The target was the acyl-CoA thioester hydrolase of Nannocystis.

Target sequence: MTADLAALPGVFDHHHSVTPDEIDELDHVNNLHYLAWTQTAAKAHSVAVGWPFARYRELGATWVVRAHAIEYLRPARLGDAVVVRTWVTEMGKIHSLRRYEIVRPADATVLATAETRWVFVKIAGQSLARVPEELRAAFPVVAR

Starting antibody Fv, numbered sequentially along each chain: VH: QVQLQESGPGLVKPSQTLSLTCSFSGFSLSTEYTGVGWIRQPSGKGLEWLAYIFWNDEKLYNPSLKSRLTISKDTSKNQVSLKITSVTAADTAVYFCARPELGEGLYWGQGTLVTVSS VL: DIQMTQSTSSLSASVGDRVTITCRASQRIDESLAWYQQKPGKAVKLLIYYADYLQSGVPSRFSGSGSGTDYTLTISSLQQEDFATYFCQQLENVPYTFGQGTKLEIK

Predicted starting complex, target first:
Amino acid sequence: MTADLAALPGVFDHHHSVTPDEIDELDHVNNLHYLAWTQTAAKAHSVAVGWPFARYRELGATWVVRAHAIEYLRPARLGDAVVVRTWVTEMGKIHSLRRYEIVRPADATVLATAETRWVFVKIAGQSLARVPEELRAAFPVVAR
Amino acid sequence: QVQLQESGPGLVKPSQTLSLTCSFSGFSLSTEYTGVGWIRQPSGKGLEWLAYIFWNDEKLYNPSLKSRLTISKDTSKNQVSLKITSVTAADTAVYFCARPELGEGLYWGQGTLVTVSS
Amino acid sequence: DIQMTQSTSSLSASVGDRVTITCRASQRIDESLAWYQQKPGKAVKLLIYYADYLQSGVPSRFSGSGSGTDYTLTISSLQQEDFATYFCQQLENVPYTFGQGTKLEIK
């Protein structure tokens, strides 16, 4: 425990407060919103490191989700403050793997874990594209 | 689980319109970022790419054939259609539909023979 | 249009041989290249995508390499079932053209 994950370079925290429209009839957050939070966090991370969608559009290539996996561990409830912690754990020639922890800081509870496999594609014609060096450099790999 | 099946007329007379249908399963163009396309192989010849259509209705055509080709989709039926107008003997080929996989895997149908003859 | 050339139209080899099949593009294609296997009466099978990625379910004896304009498909130890015709395809620019094919015949 010499280093907290949040302190590592390349780890991004996205803050979210659970809203009433995210609550199902069981008074818990609907599981689909956990997935939505991970995708919002990934986009926010890209913006924060200087890669908003406009920059991908200018490049003519962007990330597309190939696969997503999520494990639901604990329920989130109305009014919970949550942190979607995310980092890139693999960066290949044409793909990347992103991991997430959704945590509730108030009681240090991990609510969910997830990963997304991304593939880099040309926007026109949608064939594979090589990840440019400047994009690669914007996402330091965290090997966890 | 991914399957593609071509259907077509088998025999078409010169100057008519060739219509082909690709019926597919194991994926959907309404919920997945993918496409379906057509490739043909004239007898004793190499493969020739014809067209792709994607989930967002983006269409790509082989420029040498573009004036004769129309690709379309019916997402609710999991079908993609290709029309080739004004056919000649040069259009005799085995026609394949295929999914141009983003990132991984390209899945091909078994092919259907179309003969253009009087 | 980008022309794809497979300089060898037919190739004979024995089971256990290492076989290479080459494909040359008329201009740089930045590794946007796939390799396919075609057998009579069977669906065409993707082997390699983006020059050197092995498709899921394809035996590890198949590999791809190359960059720029020059690409190769290698079969490290030829098996009886590898008798087929092999095609390359570039996916860099429309039209997405194919090589003429190389027929691999087993002695």
């Amino acid at each position: 425990m010499t280093a907290d994950l949040a302190a590592l370079p390349g780890v991004f925290d996205h803050h979210h407060s659970v809203t009433p429209d995210e609550i199902d009839e069981l008074d818990h957050v609907n599981n689909l919103h956990y997935l939505a939070w991970t995708q919002t966090a990934a986009k926010a991370h890209s913006v924060a490191v200087g890669w908003p969608f406009a920059r991908y559009r200018e490049l003519g290539a962007t990330w597309v989700v190939r696969a997503h996996a999520i494990e639901y561990l604990r329920p989130a409830r109305l009014g919970d403050a949550v942190v979607v912690r995310t980092w890139v754990t693999e960066m290949g020639k044409i793909h990347s793997l992103r991991r997430y922890e959704i945590v509730r800081p108030a009681d240090a509870t991990v609510l969910a874990t997830a990963e997304t496999r991304w593939v880099f594609v040309k926007i026109a014609g949608q064939s594979l594209a090589r990840v440019p060096e400047e994009l690669r450099a914007a996402f330091p790999v965290v090997a966890r | 689980q991914v399957q593609l099946q071509e259907s077509g007329p088998g025999l078409v007379k010169p100057s008519q319109t060739l219509s082909l249908t690709c019926s597919f399963s194991g994926f959907s163009l309404s919920t997945e970022y993918t496409g379906v396309g057509w490739i043909r192989q004239p007898s004793g010849k190499g493969l020739e790419w014809l067209a792709y259509i994607f989930w967002n209705d983006e269409k790509l055509y082989n420029p040498s054939l573009k004036s004769r080709l129309t690709i379309s989709k019916d997402t609710s039926k999991n079908q993609v259609s290709l029309k080739i107008t004004s056919v000649t003997a040069a259009d005799t080929a085995v026609y394949f539909c295929a999914r141009p996989e983003l990132g991984e895997g390209l899945y091909w149908g078994q092919g259907t023979l179309v003969t253009v003859s009087s | 249009d980008i022309q794809m050339t497979q300089s060898t139209s037919s190739l004979s080899a024995s089971v256990g041989d290492r076989v290479t099949i080459t494909c040359r593009a008329s201009q740089r294609i930045d590794e946007s290249l796939a390799w396919y296997q075609q057998k009579p009466g069977k669906a065409v099978k993707l082997l390699i995508y983006y020059a050197d990625y092995l498709q899921s379910g394809v035996p590890s004896r198949f590999s791809g390499s190359g960059s720029g304009t020059d690409y190769t498909l290698t079969i490290s130890s030829l098996q009886q079932e590898d008798f087929a015709t092999y095609f390359c395809q570039q996916l860099e620019n429309v039209p997405y053209t194919f090589g003429q094919g190389t027929k691999l015949e087993i002695k």

All structures and binding effects described here came from calculation rather than experiment.

In trial 1, the replacement of Y by F at light-chain position 50 was predicted to be beneficial. The tyrosine, in CDR-L2, had rested against target K93, I94 and L128. Phenylalanine kept these contacts, extended them to A129 and R130, and hydrogen-bonded to K93 through its backbone. Elsewhere, heavy-chain E104 came to lie against target R66. Losing the hydroxyl may have let the ring settle more closely between the two target loops. This design became the incumbent, the basis for further replacements.

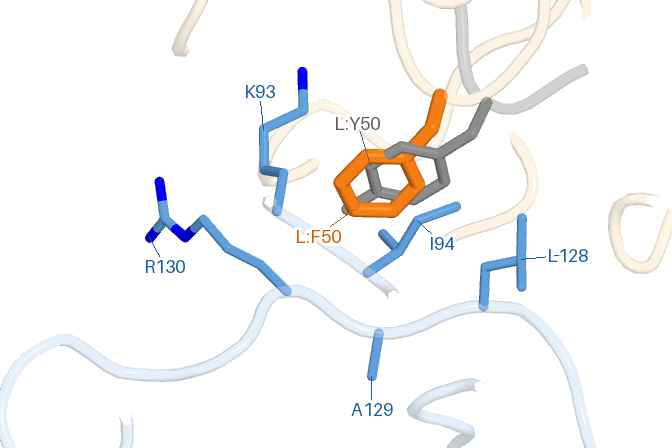
Light-chain Y to F at position 50, with the old side chain gray, the new one orange, and target K93, I94, L128, A129 and R130 blue. The close-ups each come from a single predicted structure, whose polar contacts are dashed; the description keeps to bonds found in a majority of the models.

Trial 2, D to W at light-chain position 30, was disfavored by the calculation. This CDR-L1 aspartate had formed a salt bridge with target R130, which a bulky, neutral indole cannot supply. The variant could not be placed reliably on the target, so the lost charge pair was only a plausible cause.

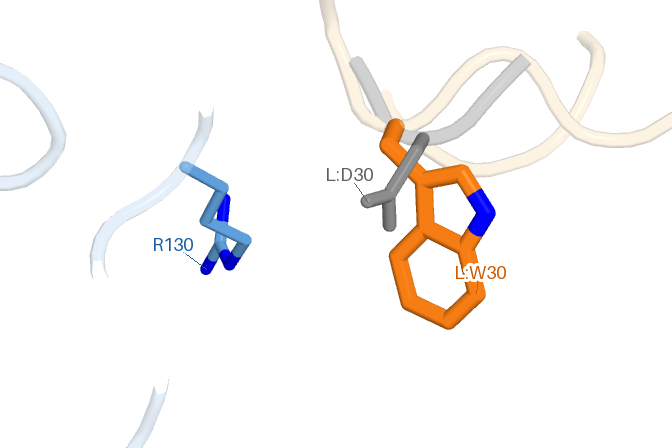
Light-chain D to W at position 30, beside target R130.

Trial 3 combined heavy-chain L to S at position 60 and E to D at 104 with light-chain Y to R at 49 and F to R at 50. It was predicted to be strongly deleterious, and its binding geometry was uncertain. In the incumbent, heavy-chain E104 had paired with target R66, while both light-chain rings had covered target I94 and L128. Arginines probably suited this nonpolar patch poorly, especially with target K93 and R130 nearby, although the shortened acid may also have mattered.

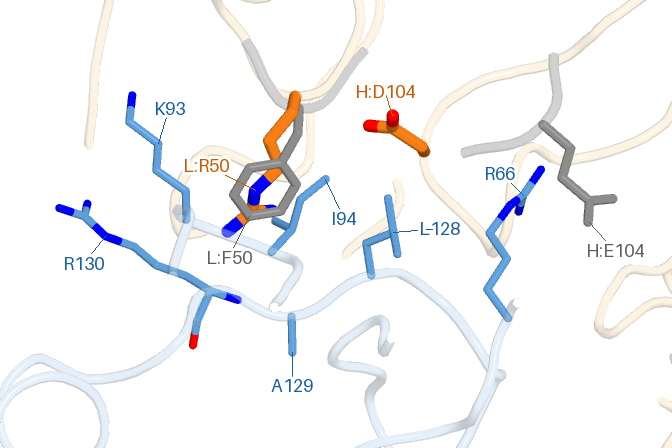
Light-chain F to R at 50 and heavy-chain E to D at 104, with target R66, K93, I94, L128 and R130.

Trial 4 changed heavy-chain L to Q at position 60 and G to V at 103, and light-chain F to Y at 50 and E to Q at 92. The modelled interface deteriorated sharply, leaving no dependable structure. Light-chain E92 had formed a salt bridge with target K122, so the set removed a complementary charge as well as reversing trial 1. The two heavy-chain residues had made little or no contact.

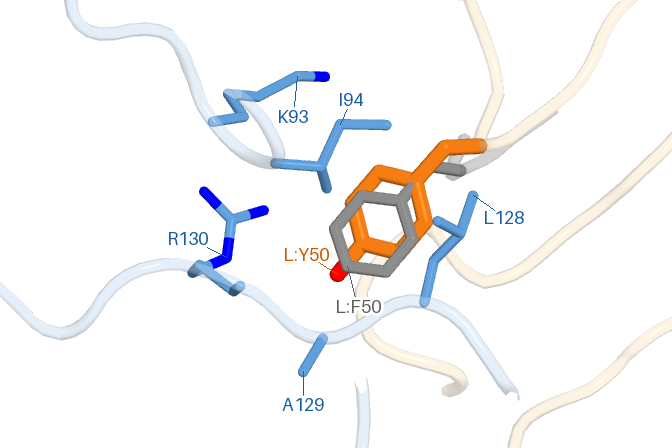
Light-chain F to Y at 50, among target K93, I94, L128, A129 and R130.

In trial 5, heavy-chain N to E at position 56 accompanied light-chain F to Y at 50, Y to F at 53 and E to Q at 92. Together they were predicted to destabilize the complex. Light-chain Y53 had hydrogen-bonded to the backbone of target K93, using a hydroxyl that phenylalanine lacks, and the charge facing target K122 was again removed. Either loss could have contributed, but the new contacts could not be established.

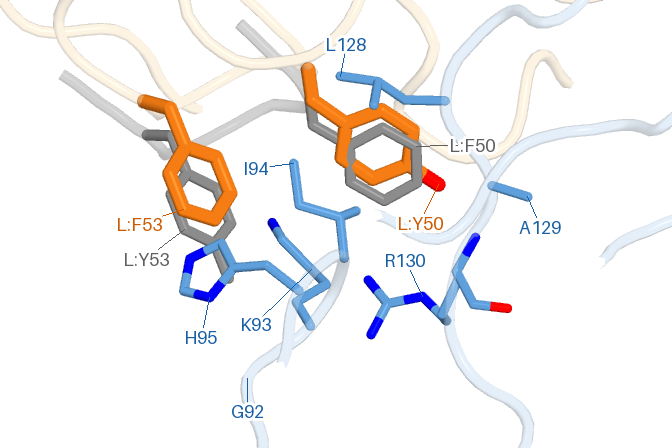
Light-chain F to Y at 50 and Y to F at 53, near target K93, I94, H95 and L128.

Trial 6 altered the light chain alone: F to Y at position 50, D to S at 52, Y to Q at 53 and E to Q at 92. The calculation strongly disfavored it and gave no trustworthy arrangement. Light-chain D52 and E92 had paired with target K93 and K122, respectively, and Y53 had lain against target K93 and I94. Neutralizing both acids and removing a ring presumably sacrificed charge complementarity and packing together.

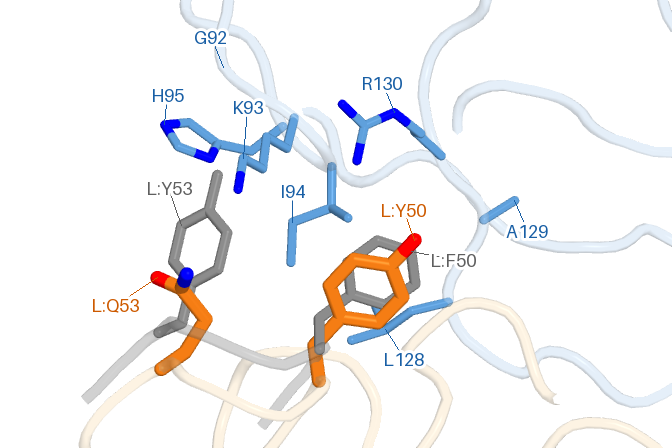
Light-chain F to Y at 50 and Y to Q at 53, near target K93, I94, H95 and L128.

Trial 7 combined heavy-chain W to Y at position 55, N to D at 56 and P to L at 100 with light-chain L to H at 91. The modelled interface improved greatly. In CDR-H2, N56 had only grazed target Q126, whereas D56 hydrogen-bonded to it, a carboxylate being a good acceptor for an amide. In CDR-L3, H91 packed against target S127, which leucine had merely brushed. Heavy-chain position 55 remained peripheral, and position 100 made no persistent contact before or after.

Other contacts shifted too. Heavy-chain E101 took over from E104 in the salt bridge with target R66, light-chain S32 gained a hydrogen bond to target K122, and light-chain F50 lost its backbone bond to target K93. Removing the proline may have reshaped CDR-H3, but no single replacement could be credited. All four were carried forward in the new incumbent.

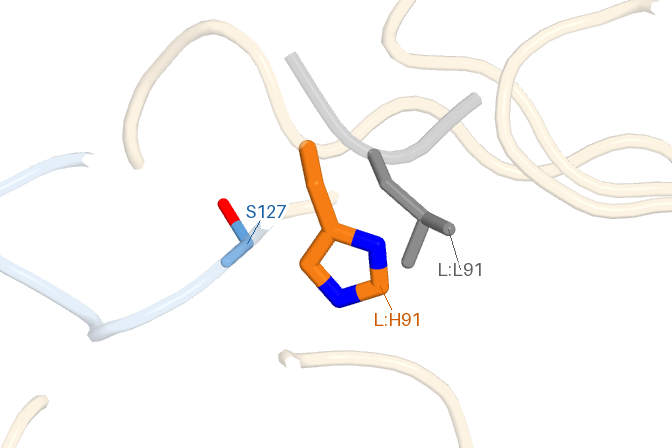
Light-chain L to H at 91, beside target S127.

Trial 8 changed heavy-chain G to T at position 103 and light-chain F to Y at 50, Y to F at 53 and H to F at 91. This set was predicted to be highly deleterious. Heavy-chain G103 had sat just within reach of target Q126 and S127, and light-chain H91 against S127. Larger side chains might have crowded that loop, although the model was too uncertain to show this.

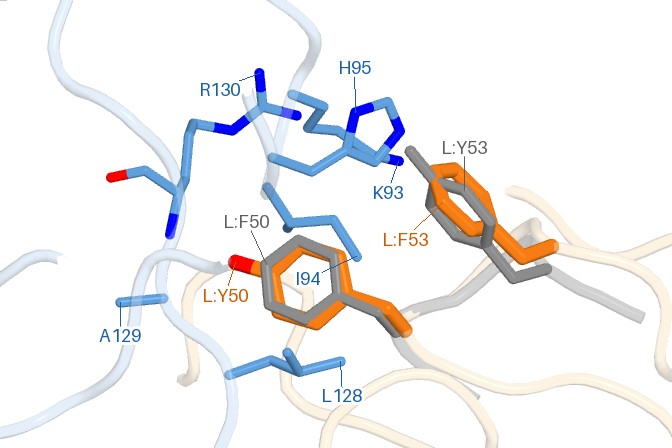
Light-chain F to Y at 50 and Y to F at 53, with target K93, I94, H95 and L128.

In trial 9, F to D at heavy-chain position 54 was predicted to destabilize the complex. The CDR-H2 ring had lain across target G125 and Q126. Aspartate hydrogen-bonded to Q126 instead, but heavy-chain D56 and E58 lost their bonds to that residue, and E58 also lost its bond to the target G125 backbone. New contacts from heavy-chain L60 and light-chain H91 did not compensate. The ring therefore seemed to hold the target loop where neighboring acids could reach it.

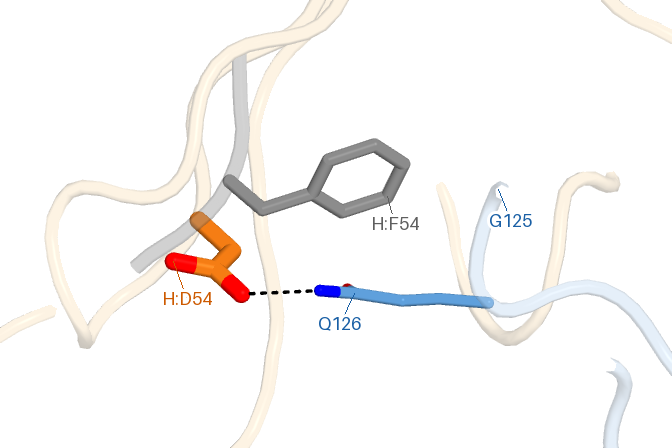
Heavy-chain F to D at 54, beside target G125 and Q126.

Trial 10 joined heavy-chain E to D at position 58 and G to V at 103 with light-chain F to Y at 50 and H to L at 91. It was heavily disfavored by the calculation, and its contacts were unresolved. Aspartate, one methylene shorter than glutamate, may have fallen short of target G125 and Q126. The light-chain reversions also restored residues that had earlier packed less extensively.

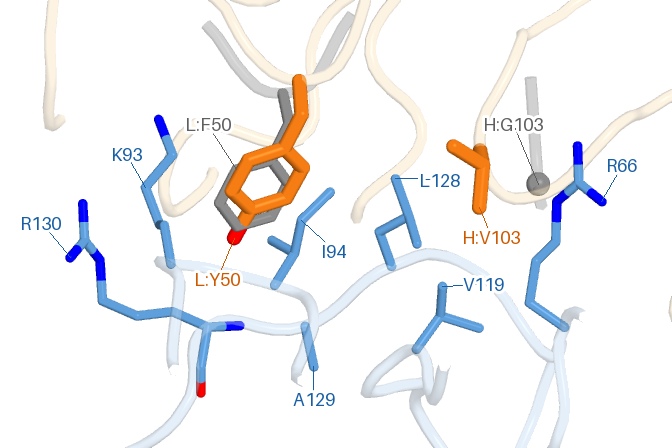
Light-chain F to Y at 50 and heavy-chain G to V at 103, with target R66, K93, I94, V119 and L128.

With trial 11, comprising heavy-chain G to T at position 103 and light-chain F to Y at 50, D to S at 52 and Y to Q at 53, the modelled interface deteriorated severely. The incumbent had met target K93 with two CDR-L2 rings and an acid. Dismantling this group was a likely cause, but no reliable structure emerged, and the glycine replacement was not tested separately.

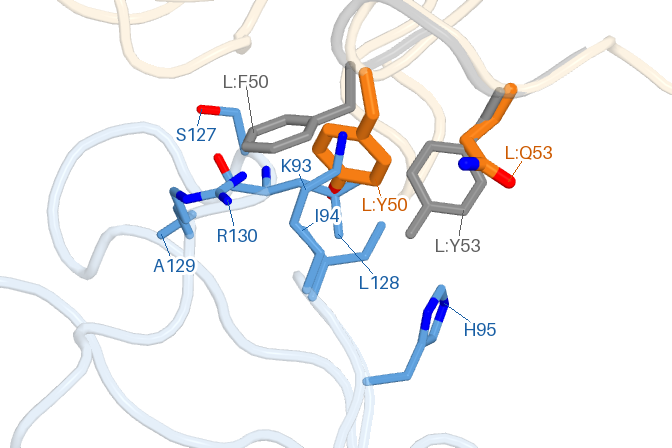
Light-chain F to Y at 50 and Y to Q at 53, superimposed on the incumbent's pose near target K93, I94 and L128.

Trial 12 changed heavy-chain F to L at position 54 and D to Y at 56, and light-chain F to T at 50 and H to R at 91. A large destabilization was predicted. Light-chain T50 made a backbone hydrogen bond to target K93 but lost the ring's broad packing, while R91 only skimmed target K122 and S127. Heavy-chain L54 retained contact with target G125 alone, and Y56 leaned on target Q126 without hydrogen bonding. A new backbone bond between heavy-chain L102 and target L128 apparently could not offset these losses.

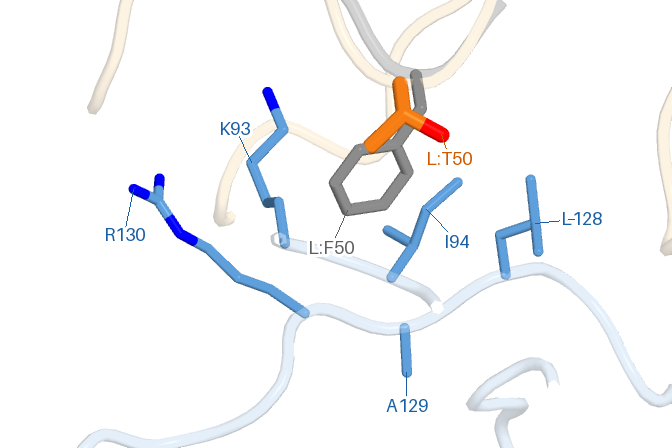
Light-chain F to T at 50, among target K93, I94, L128, A129 and R130.

In trial 13, heavy-chain D to L at position 56 accompanied light-chain S to T at 32, Y to L at 49 and D to Y at 52. The calculation strongly disfavored the combination. The light-chain framework residue L49 still packed against target L128, but heavy-chain L56 lost the hydrogen bond to target Q126, and light-chain T32 lost that to target K122. Target K93 was deprived of salt bridges from both light-chain D52 and E31. The damage thus appeared mainly polar.

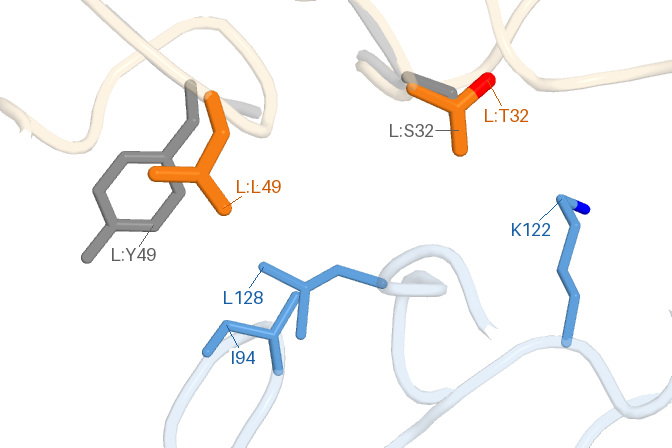
Light-chain S to T at 32 and Y to L at 49, with target I94, K122 and L128.

Trial 14 combined heavy-chain F to W at position 54 with light-chain S to M at 32, D to Y at 52 and Y to F at 53. It was predicted to be strongly deleterious. Heavy-chain W54 packed against target G125 but not Q126. In the light chain, Y52 lost the salt bridge to target K93, and F53 shifted toward target H95. Light-chain M32 exchanged the bond to target K122 for contact with L128 and A129, both of which light-chain F50 lost, suggesting competition for one surface.

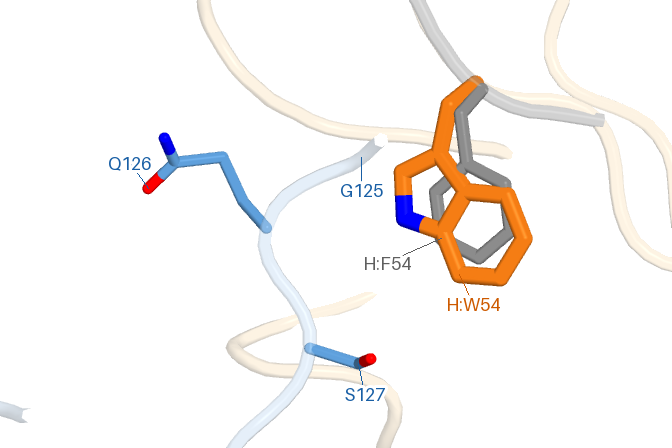
Heavy-chain F to W at 54, with the old binder superimposed on the new pose beside target G125, Q126 and S127.

The best design overall was that of trial 7, which retained the replacement from trial 1. The calculation greatly favored it over the start, although its interface was predicted with only moderate confidence.

Final sequence: VH: QVQLQESGPGLVKPSQTLSLTCSFSGFSLSTEYTGVGWIRQPSGKGLEWLAYIFYDDEKLYNPSLKSRLTISKDTSKNQVSLKITSVTAADTAVYFCARLELGEGLYWGQGTLVTVSS VL: DIQMTQSTSSLSASVGDRVTITCRASQRIDESLAWYQQKPGKAVKLLIYFADYLQSGVPSRFSGSGSGTDYTLTISSLQQEDFATYFCQQHENVPYTFGQGTKLEIK

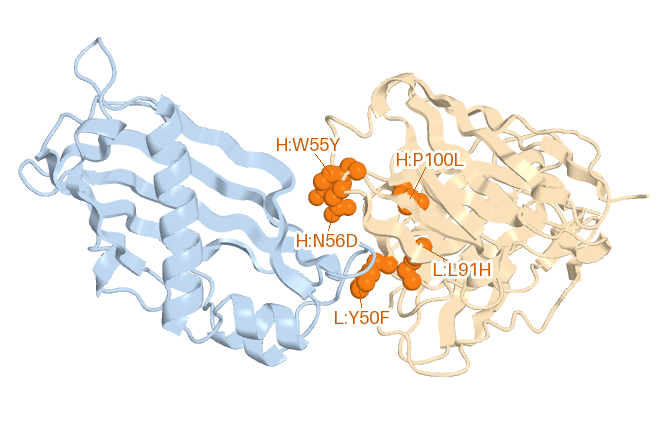
The final complex, with the target pale blue, the binder pale orange and side chains differing from the start as orange spheres.

Against this target, the predictions favored aromatic packing surrounded by acids and hydrogen-bonding groups. Single replacements gave the clearest evidence: F over Y at light-chain 50, against target I94 and L128; F over D at heavy-chain 54, against target G125 and Q126; and, in an earlier incumbent, D over W at light-chain 30. The best model also matched target K93, K122 and R130 with light-chain acids at 31, 52 and 92, and target R66 with heavy-chain E101. Heavy-chain D56 and E58 hydrogen-bonded to target Q126, while the light chain supplied a small hydroxyl at 32 and rings at 49, 53 and 91. On the weaker evidence of combined replacements, the predictions argued against neutralizing these acids, adding arginine near the basic site, or enlarging light-chain S32 and heavy-chain G103.